# Side-chain swaps in an antibody Fv directed at ribonuclease VapC

Target, ribonuclease VapC: MILADTSIWIDHFRVTNLAVVRAIRERTLVIHPYVIGELALGSLKSRDQTIARLSRFHHLPKVPHDDILKMIETLSLYGRGLGYVDVHLLASCIATANCKLLTRDRRLRETAEQLGIAV

Starting Fv, numbered sequentially along each chain: VH: QVQLVQSGAEVKKPGASVKVSCRASGYNIIFYGMSWVRQAPGQGLEWMGWILNLIRFTDYSQKLQGRVTMTTDTSTNTVYMELRTLQSDDTAVYYCARQKNGITSPDGDYGLDVWGQGTTVTVSS VL: DVVMTQSPLSLPVTLGQPASISCRSSQSLVLSDGDTQLNWFQQGPGQSPRRLIYKASNRASGVPDRFSGSGSGTDFTLKISRVEAEDVGVYYCMQSYQYPFTFGGGTKVEIK

Predicted starting complex, target first:
Amino acid sequence: MILADTSIWIDHFRVTNLAVVRAIRERTLVIHPYVIGELALGSLKSRDQTIARLSRFHHLPKVPHDDILKMIETLSLYGRGLGYVDVHLLASCIATANCKLLTRDRRLRETAEQLGIAV
Amino acid sequence: QVQLVQSGAEVKKPGASVKVSCRASGYNIIFYGMSWVRQAPGQGLEWMGWILNLIRFTDYSQKLQGRVTMTTDTSTNTVYMELRTLQSDDTAVYYCARQKNGITSPDGDYGLDVWGQGTTVTVSS
Amino acid sequence: DVVMTQSPLSLPVTLGQPASISCRSSQSLVLSDGDTQLNWFQQGPGQSPRRLIYKASNRASGVPDRFSGSGSGTDFTLKISRVEAEDVGVYYCMQSYQYPFTFGGGTKVEIK
């Protein structure tokens, strides 16, 4: 399974992302609820239709806030330029069988590589 | 040497609960998952669920949802499985099994590589 | 849920002869990177399971080279090139492709 972060979706909306298209065609694309939330804060074309289409992908489970805080300390994820949502994506991807994270953010990708979950 | 050592056999009455421990040695459980698998007398293996110790994430088989709880104690390198509201068809040998993930297996092995010795739970009236 | 079907249910074998066990999944177990999430276990009499094969064809550490796994997609085979007395027991396949993890029904190997 492939989880695309918000940066990948923003790029895909501007110029078709071939990795996203391949994952959709192969039925391996999954989405995180917080990625939908971040995209919903933007100016979406055909807003209702876009949110409905994103919501049809398989959703990864959310990890509770206190467990995210524990993960940050245990893996020393602080001070790396990661956002709070980024850590949620990492956690949900690890908790899902055979899930890899696709991102354009260099710092998030480097962390995902260290955790064995980068595309 | 990696080992999983489980708590001893238990005899329970219907309606009681059982809590089985699984103590790991030779590695740190925080970076691994732990699956629980049971085997009724003369039957095959049944996956019960798992815990990802790093984030205390749990996912249980639909059959056992609401009756099973898995927890971790990283200070003692131990995972626990509690099964509540026991019935006679819960009589089984219960195994813990170490589950690999992307952190522990860059070669993509996500299976159950090390097993505990098993804990016999007998539920009888 | 992914259904795992093993055959045969019982396999009487002669010492020193080859043995073959089949496992079929209700869907492909192949990941997008080409890895196949199929495992084989042996459970000796009165013992806990031990892993023999992971990713369809990789022997686990300490497993003798007389054991080999093969197959792709939905059809998998465990072979024992020359059966020894310690090979008796029940063999299980298991998929680790998606939750819940599911096992085959088992194949009892016994010496005739």
């Amino acid at each position: 399974m492939i989880l695309a972060d918000t940066s990948i979706w923003i790029d895909h909306f501007r110029v078709t992302n071939l990795a996203v298209v391949r994952a959709i065609r192969e039925r391996t694309l999954v989405i995180h609820p917080y990625v939908i939330g971040e995209l919903a804060l933007g100016s979406l074309k055909s807003r209702d239709q876009t949110i409905a289409r994103l919501s049809r992908f398989h959703h990864l489970p959310k990890v509770p806030h206190d467990d995210i805080l524990k993960m940050i300390e245990t893996l020393s994820l602080y001070g790396r330029g990661l956002g709070y949502v980024d850590v949620h994506l990492l956690a949900s991807c690890i908790a899902t069988a055979n899930c890899k994270l696709l991102t354009r953010d260099r710092r998030l990708r480097e962390t995902a590589e260290q955790l064995g979950i980068a595309v | 040497q990696v080992q999983l050592v489980q708590s001893g056999a238990e005899v329970k009455k219907p309606g009681a609960s059982v809590k089985v421990s699984c103590r790991a040695s030779g590695y740190n459980i925080i970076f691994y998952g732990m699956s629980w698998v049971r085997q009724a007398p003369g039957q095959g293996l049944e996956w019960m669920g798992w815990i990802l110790n790093l984030i205390r994430f749990t996912d249980y088989s639909q059959k056992l949802q609401g009756r099973v709880t898995m927890t971790t104690d990283t200070s003692t390198n131990t995972v626990y499985m509690e099964l509540r509201t026991l019935q006679s068809d819960d009589t089984a040998v219960y195994y813990c099994a170490r589950q690999k993930n992307g952190i522990t297996s860059p070669d993509g092995d996500y299976g159950l590589d090390v097993w505990g010795q098993g804990t016999t739970v007998t539920v009888s009236s | 849920d992914v259904v795992m079907t093993q055959s045969p249910l019982s396999l009487p074998v002669t010492l020193g002869q080859p043995a073959s066990i089949s496992c079929r999944s209700s869907q492909s177990l192949v990941l997008s990177d080409g890895d196949t999430q199929l495992n084989w276990f042996q459970q000796g009499p009165g013992q806990s399971p031990r892993r023999l094969i992971y990713k369809a064809s990789n022997r686990a550490s300490g497993v003798p080279d007389r054991f080999s796994g093969s197959g792709s997609g939905t059809d998998f085979t465990l072979k024992i090139s020359r059966v020894e007395a310690e090979d008796v027991g029940v063999y299980y396949c298991m998929q680790s492709y998606q939750y819940p993890f599911t096992f085959g029904g088992g194949t009892k190997v016994e010496i005739k």

All structures were computer models, and their effects on binding were predicted rather than measured.

## Round 1: VH G108N

The swap VH G108N was predicted to be neutral. The glycine, in CDR-H3, had made no lasting contact with VapC, whereas the asparagine formed a hydrogen bond to target K100. Nearby, VH I103 reached target I94. Exposed polar groups already bond well with water, which may explain why the new hydrogen bond brought no clear return. The starting design remained the baseline.

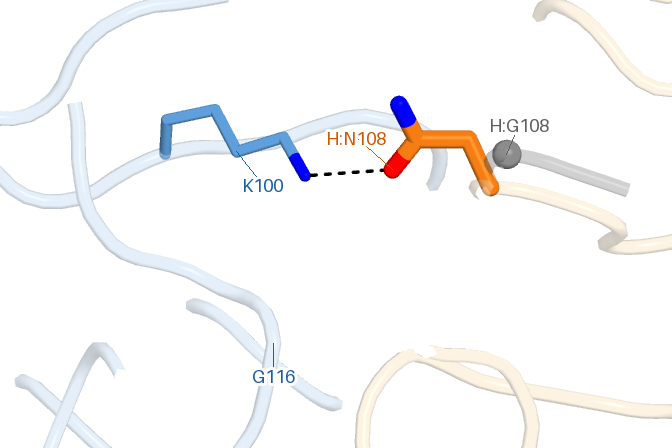
VH G108N beside target K100 and G116, with the old side chain in gray, the new one in orange and target residues in blue. These views use one predicted model apiece and draw its polar contacts as dashes; only those that persist from model to model count as bonds in the text.

## Round 2: VL Y97F

With VL Y97F, the modelled interaction was essentially unchanged. This CDR-L3 residue made a backbone hydrogen bond to target N98 as either tyrosine or phenylalanine, and VH I103 again gained contact with target I94. Since the bond did not involve the tyrosine hydroxyl, that group appeared dispensable. The swap was not adopted.

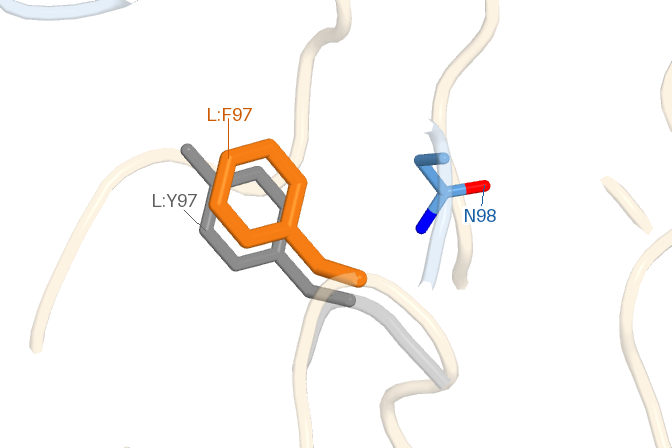
VL Y97F with target N98.

## Round 3: VH L54V / VL Y99R

The pair VH L54V / VL Y99R gave a far poorer predicted binder and was discarded. VH L54, in CDR-H2, had rested against the helical target residues T74 and L75, and VL Y99, in CDR-L3, against target A97. The variant could not be placed reliably on VapC. Valine shortened a hydrophobic side chain and arginine put a charge beside a nonpolar methyl group, so either could have been responsible.

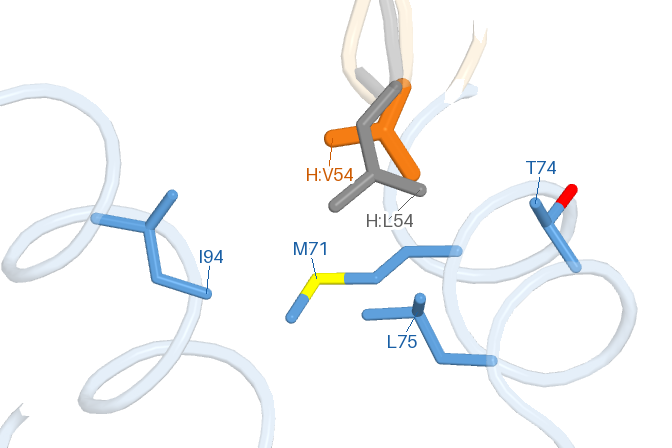
VH L54V with target M71, T74, L75 and I94.

## Round 4: VH G102V / VL Y97Q

VH G102V / VL Y97Q was disfavored by the calculation. VH G102, in CDR-H3, had only grazed target L115 and G116, while VL Y97 had supplied its backbone hydrogen bond to target N98. No dependable binding geometry emerged for the variant. Valine may have restricted the loop, or the aromatic ring may have mattered at VL 97, but the effects could not be separated. Neither swap was kept.

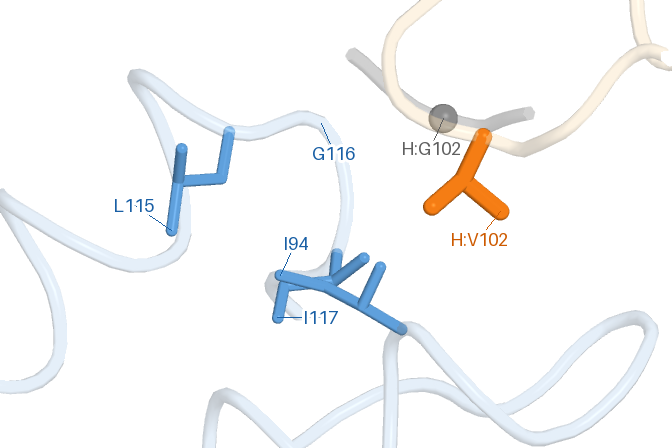
VH G102V with target I94, L115, G116 and I117.

## Round 5: VH K100A

VH K100A was predicted to be beneficial and became the baseline. Neither lysine nor alanine at this CDR-H3 position made steady contact with the target, but the contacts around it shifted. VH I103 gave up its packing and backbone hydrogen bond with target L115 and settled against I94, while VH P106 came to lie on target L115 and G116. VH Y110 lost its hydrogen bond to the target's own K100. The benefit therefore seemed indirect, perhaps arising from a better seating of the loop once the long, charged side chain was gone.

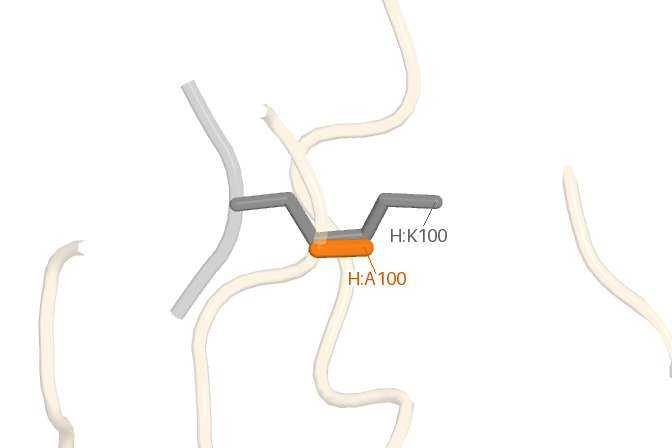
VH K100A, with no target residue close enough to be drawn.

## Round 6: VH Y110N

The modelled interaction became much weaker with VH Y110N. In the baseline this CDR-H3 tyrosine only brushed target K100 and G116, yet with asparagine the position of the Fv on VapC became uncertain. Such marginal contacts did not explain the loss, and the ring may instead have been supporting the shape of the loop. Tyrosine was retained.

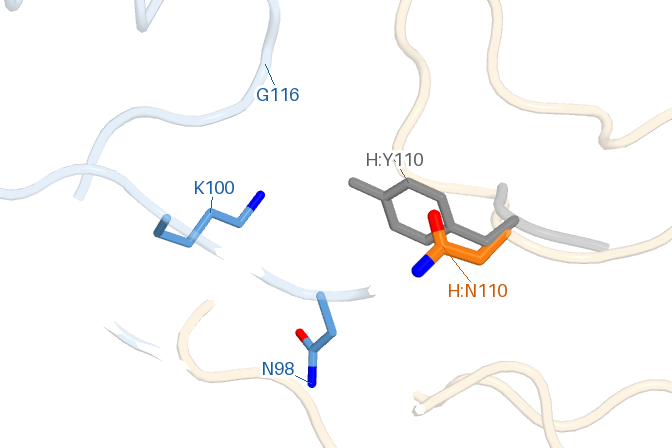
VH Y110N with target N98, K100 and G116.

## Round 7: VH N53D/T104K

VH N53D/T104K was a far better predicted binder, and both swaps entered the baseline. In CDR-H2, VH N53 had lacked a stable partner, whereas the aspartate made a salt bridge and a backbone hydrogen bond with target K70. In CDR-H3, VH T104 had scarcely reached target L75, whereas the lysine lay against it, presumably using its long aliphatic stem. Elsewhere, VH I55 gained contact with target A95 and VL Q37 with N98, while VH L52 left I94. Charge pairing and extra nonpolar contact were both plausible sources of the gain, which this round could not apportion.

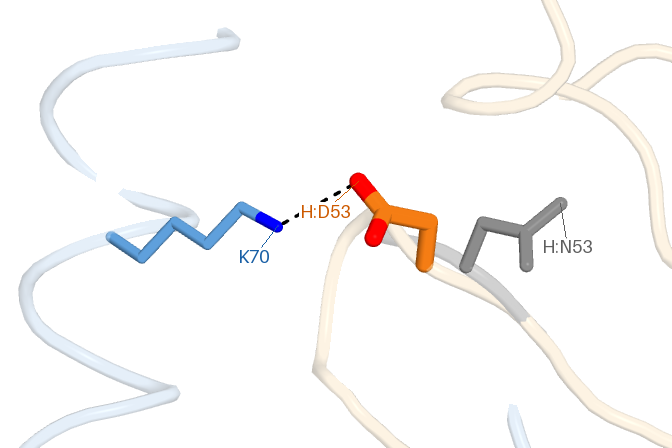
VH N53D with target K70.

## Round 8: VH Y110N

On the new baseline, VH Y110N was predicted to be deleterious. The tyrosine now lay against target N98, a contact that the smaller asparagine did not maintain. VL Q37 also lost touch with N98, and VL S96 lost its backbone hydrogen bond to it. A new salt bridge between VL D33 and target K100, together with packing of VL Y97 against N98, did not compensate. The ring seemed to help organize the residues around N98, and it stayed.

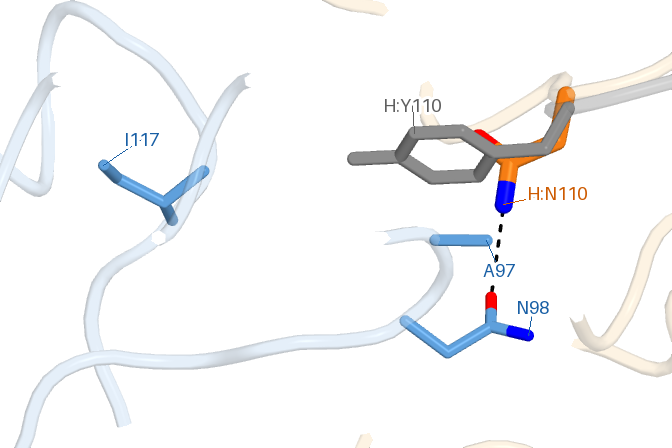
VH Y110N with target A97, N98 and I117.

## Round 9: VH P106N

The VH P106N variant was expected to be a weaker binder and was set aside. Proline had covered target L115 and G116, but asparagine found no consistent partner, and VH K104 also came away from target L75. The proline probably offered both a nonpolar surface and a backbone constraint that helped position its neighbors in CDR-H3.

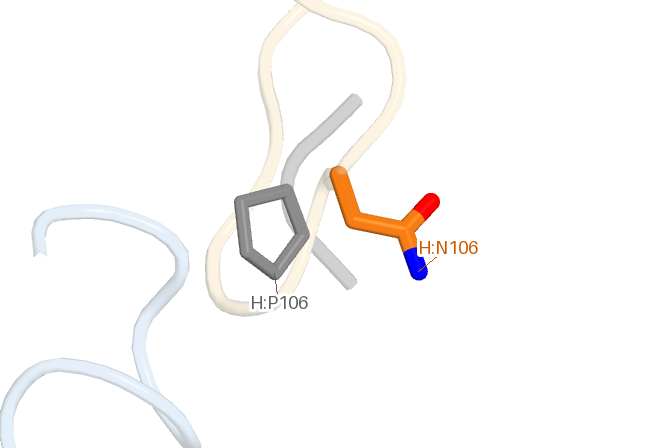
VH P106N, with the old binder laid onto the new pose and no target residue close enough to be drawn.

## Round 10: VL Y99I

The calculation strongly disfavored VL Y99I. The tyrosine had spanned T96 and A97 in a target loop, whereas isoleucine held no lasting contact. Packing between VH R56 and target K70, and between VL Q37 and target N98, also disappeared. Hydrophobicity alone was apparently insufficient at a site that seemed to call for the reach and flat face of a ring. The baseline was unchanged.

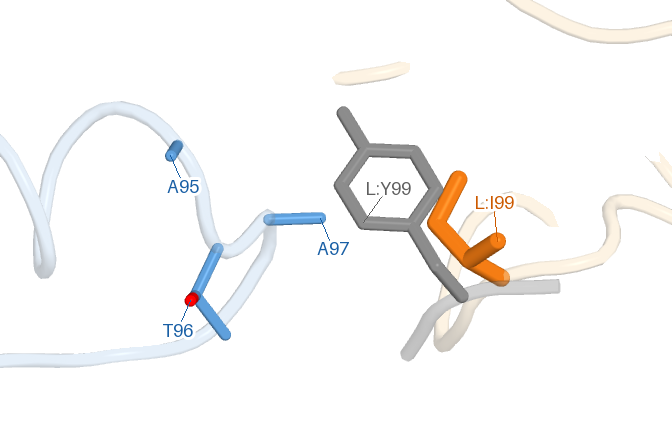
VL Y99I with target A95, T96 and A97.

## Round 11: VH R56D

VH R56D made the modelled interaction far weaker. This CDR-H2 arginine had lain against target D67 and K70 and formed a salt bridge with D67, despite sitting near the like charge of K70. With aspartate, the model yielded no trustworthy arrangement of the complex. Reversing the charge might have suited K70, but it removed the salt bridge and probably introduced repulsion from D67. Arginine was kept.

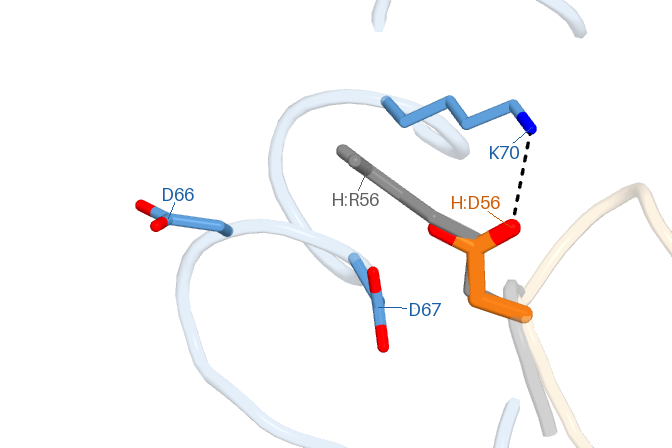
VH R56D with target D66, D67 and K70.

## Round 12: VL Q37Y

VL Q37Y produced a much poorer predicted binder and was dropped. Both glutamine and tyrosine at this CDR-L1 position touched target N98, so the contacts did not account for the result. A rigid, bulky ring may have fitted badly where several binder residues already converged.

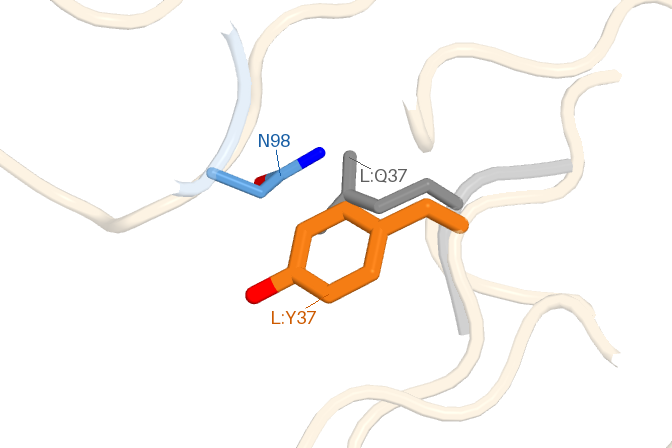
VL Q37Y with target N98.

## Round 13: VL Q37M

VL Q37M was favored by the calculation and joined the baseline. Methionine lay against target N98 just as glutamine had, and again the contacts offered no explanation. Methionine resembles glutamine in length and flexibility but has no amide to strip of water. Together with the tyrosine result, this suggested a preference for a slender, nonpolar side chain.

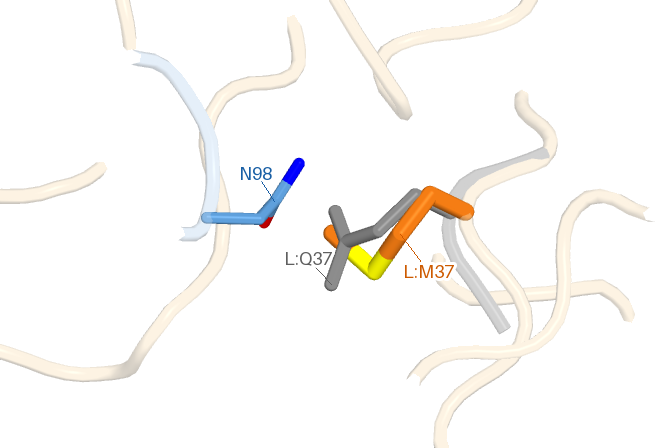
VL Q37M with target N98.

## Round 14: VH L54I/Y110F

Despite its conservative chemistry, VH L54I/Y110F was expected to be a weaker binder. Leucine at VH 54 had contacted target M71, T74 and L75, and isoleucine kept T74 and L75 but lost M71. Phenylalanine at VH 110 lay against target N98 as tyrosine had. The altered branching at 54 was the more visible change, although a cost from losing the hydroxyl at 110 could not be excluded. Neither swap was carried forward.

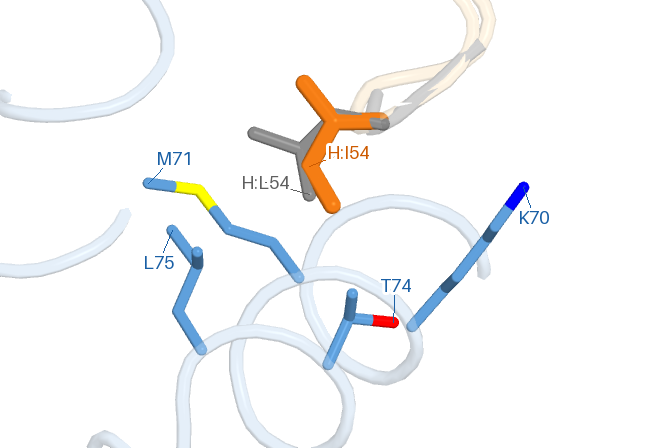
VH L54I with target K70, M71, T74 and L75.

## Round 15: VH K104T

The reversion VH K104T was predicted to be strongly deleterious. Threonine did not sustain the lysine's contact with target L75. VH I103 left target L75 and I94 and resumed its original packing and backbone hydrogen bond with L115, from which VH P106 withdrew. VH I55 also regained target A91. Lysine thus appeared to hold CDR-H3 in its favored arrangement, and it was retained. This round showed that VH K104 mattered in its own right, but left the contribution of VH D53 undetermined.

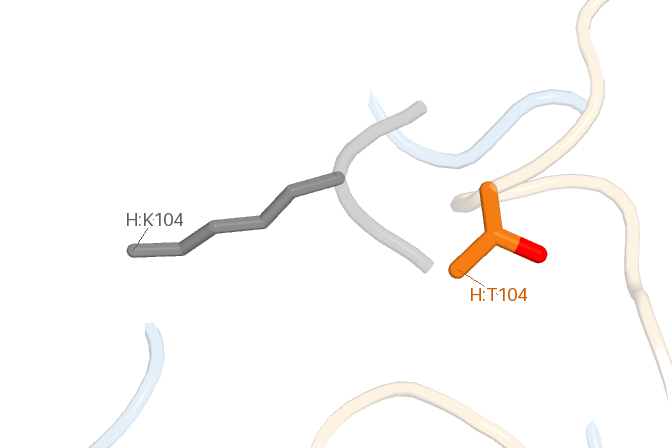
VH K104T, with the old binder laid onto the new pose and no target residue close enough to be drawn.

## Round 16: VH R56H / VL F101I

VH R56H / VL F101I was a far poorer predicted binder. Histidine touched and hydrogen-bonded to target D67, but lacked the arginine's salt bridge and its contact with K70. In CDR-L3, VL F101 had skimmed target A97, and isoleucine made no steady contact. VH D53 also lost its backbone hydrogen bond to target K70, and VL Y99 left T96. The result was consistent with a need for a long cation at VH 56, though the VL swap may have contributed. Both were rejected.

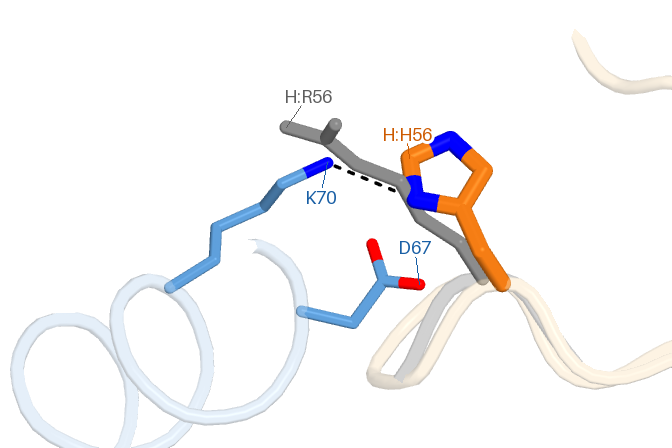
VH R56H with target D67 and K70.

## Round 17: VH Y110Q / VL S32Y

With VH Y110Q / VL S32Y, the modelled interaction grew weaker. Glutamine preserved the contact of VH 110 with target N98. In CDR-L1, VL S32 had only just reached target I2 and E26, whereas tyrosine lay against I2 and K100 and made a backbone hydrogen bond to R22. Meanwhile, VH I103 and K104 both lost target L75, and VH P106 lost L115. The peripheral gains seemed to come at the expense of CDR-H3 packing, though neither swap could be singled out. The baseline stood.

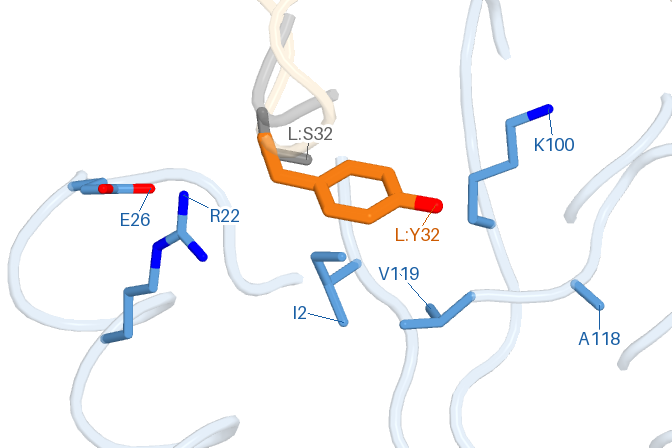
VL S32Y with target I2, R22, E26, K100, A118 and V119.

## The design carrying VH N53D/K100A/T104K and VL Q37M

The best design overall was the baseline reached in round 13. It was a far better predicted binder than the starting Fv, and its interface was modelled with confidence.

Final sequence: VH: QVQLVQSGAEVKKPGASVKVSCRASGYNIIFYGMSWVRQAPGQGLEWMGWILDLIRFTDYSQKLQGRVTMTTDTSTNTVYMELRTLQSDDTAVYYCARQANGIKSPDGDYGLDVWGQGTTVTVSS VL: DVVMTQSPLSLPVTLGQPASISCRSSQSLVLSDGDTMLNWFQQGPGQSPRRLIYKASNRASGVPDRFSGSGSGTDFTLKISRVEAEDVGVYYCMQSYQYPFTFGGGTKVEIK

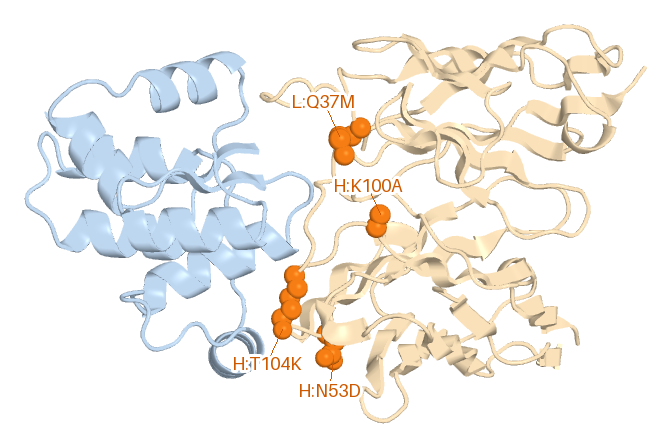
The final complex, with the target in pale blue, the binder in pale orange and side chains that differ from the start as orange spheres.

The predictions favored nonpolar coverage of the helical surface formed by target M71, T74, L75, I94 and A95, extending to P61 and V63. VH F31, W50, L54, I55, F57 and I103 provided it, although none was tested alone. CDR-H3 fared best with a long lysine at VH 104 against target L75, proline at VH 106 over L115 and G116, and alanine in place of lysine at VH 100. Beside this surface, the favored design paired VH R56 with target D67 and VH D53 with K70, with firmer evidence for the arginine.

At the target loop from T96 to N98, the calculations preferred tyrosines at VL 99 and VH 110 and a flexible methionine at VL 37. VL S96 and Y97 anchored N98 through backbone hydrogen bonds, and phenylalanine was tolerated at VL 97. The predictions argued against an acid at VH 56, a bulky ring at VL 37, smaller replacements for the tyrosines at VL 99 and VH 110, and new peripheral contacts gained at the cost of CDR-H3 packing against target L75 and L115.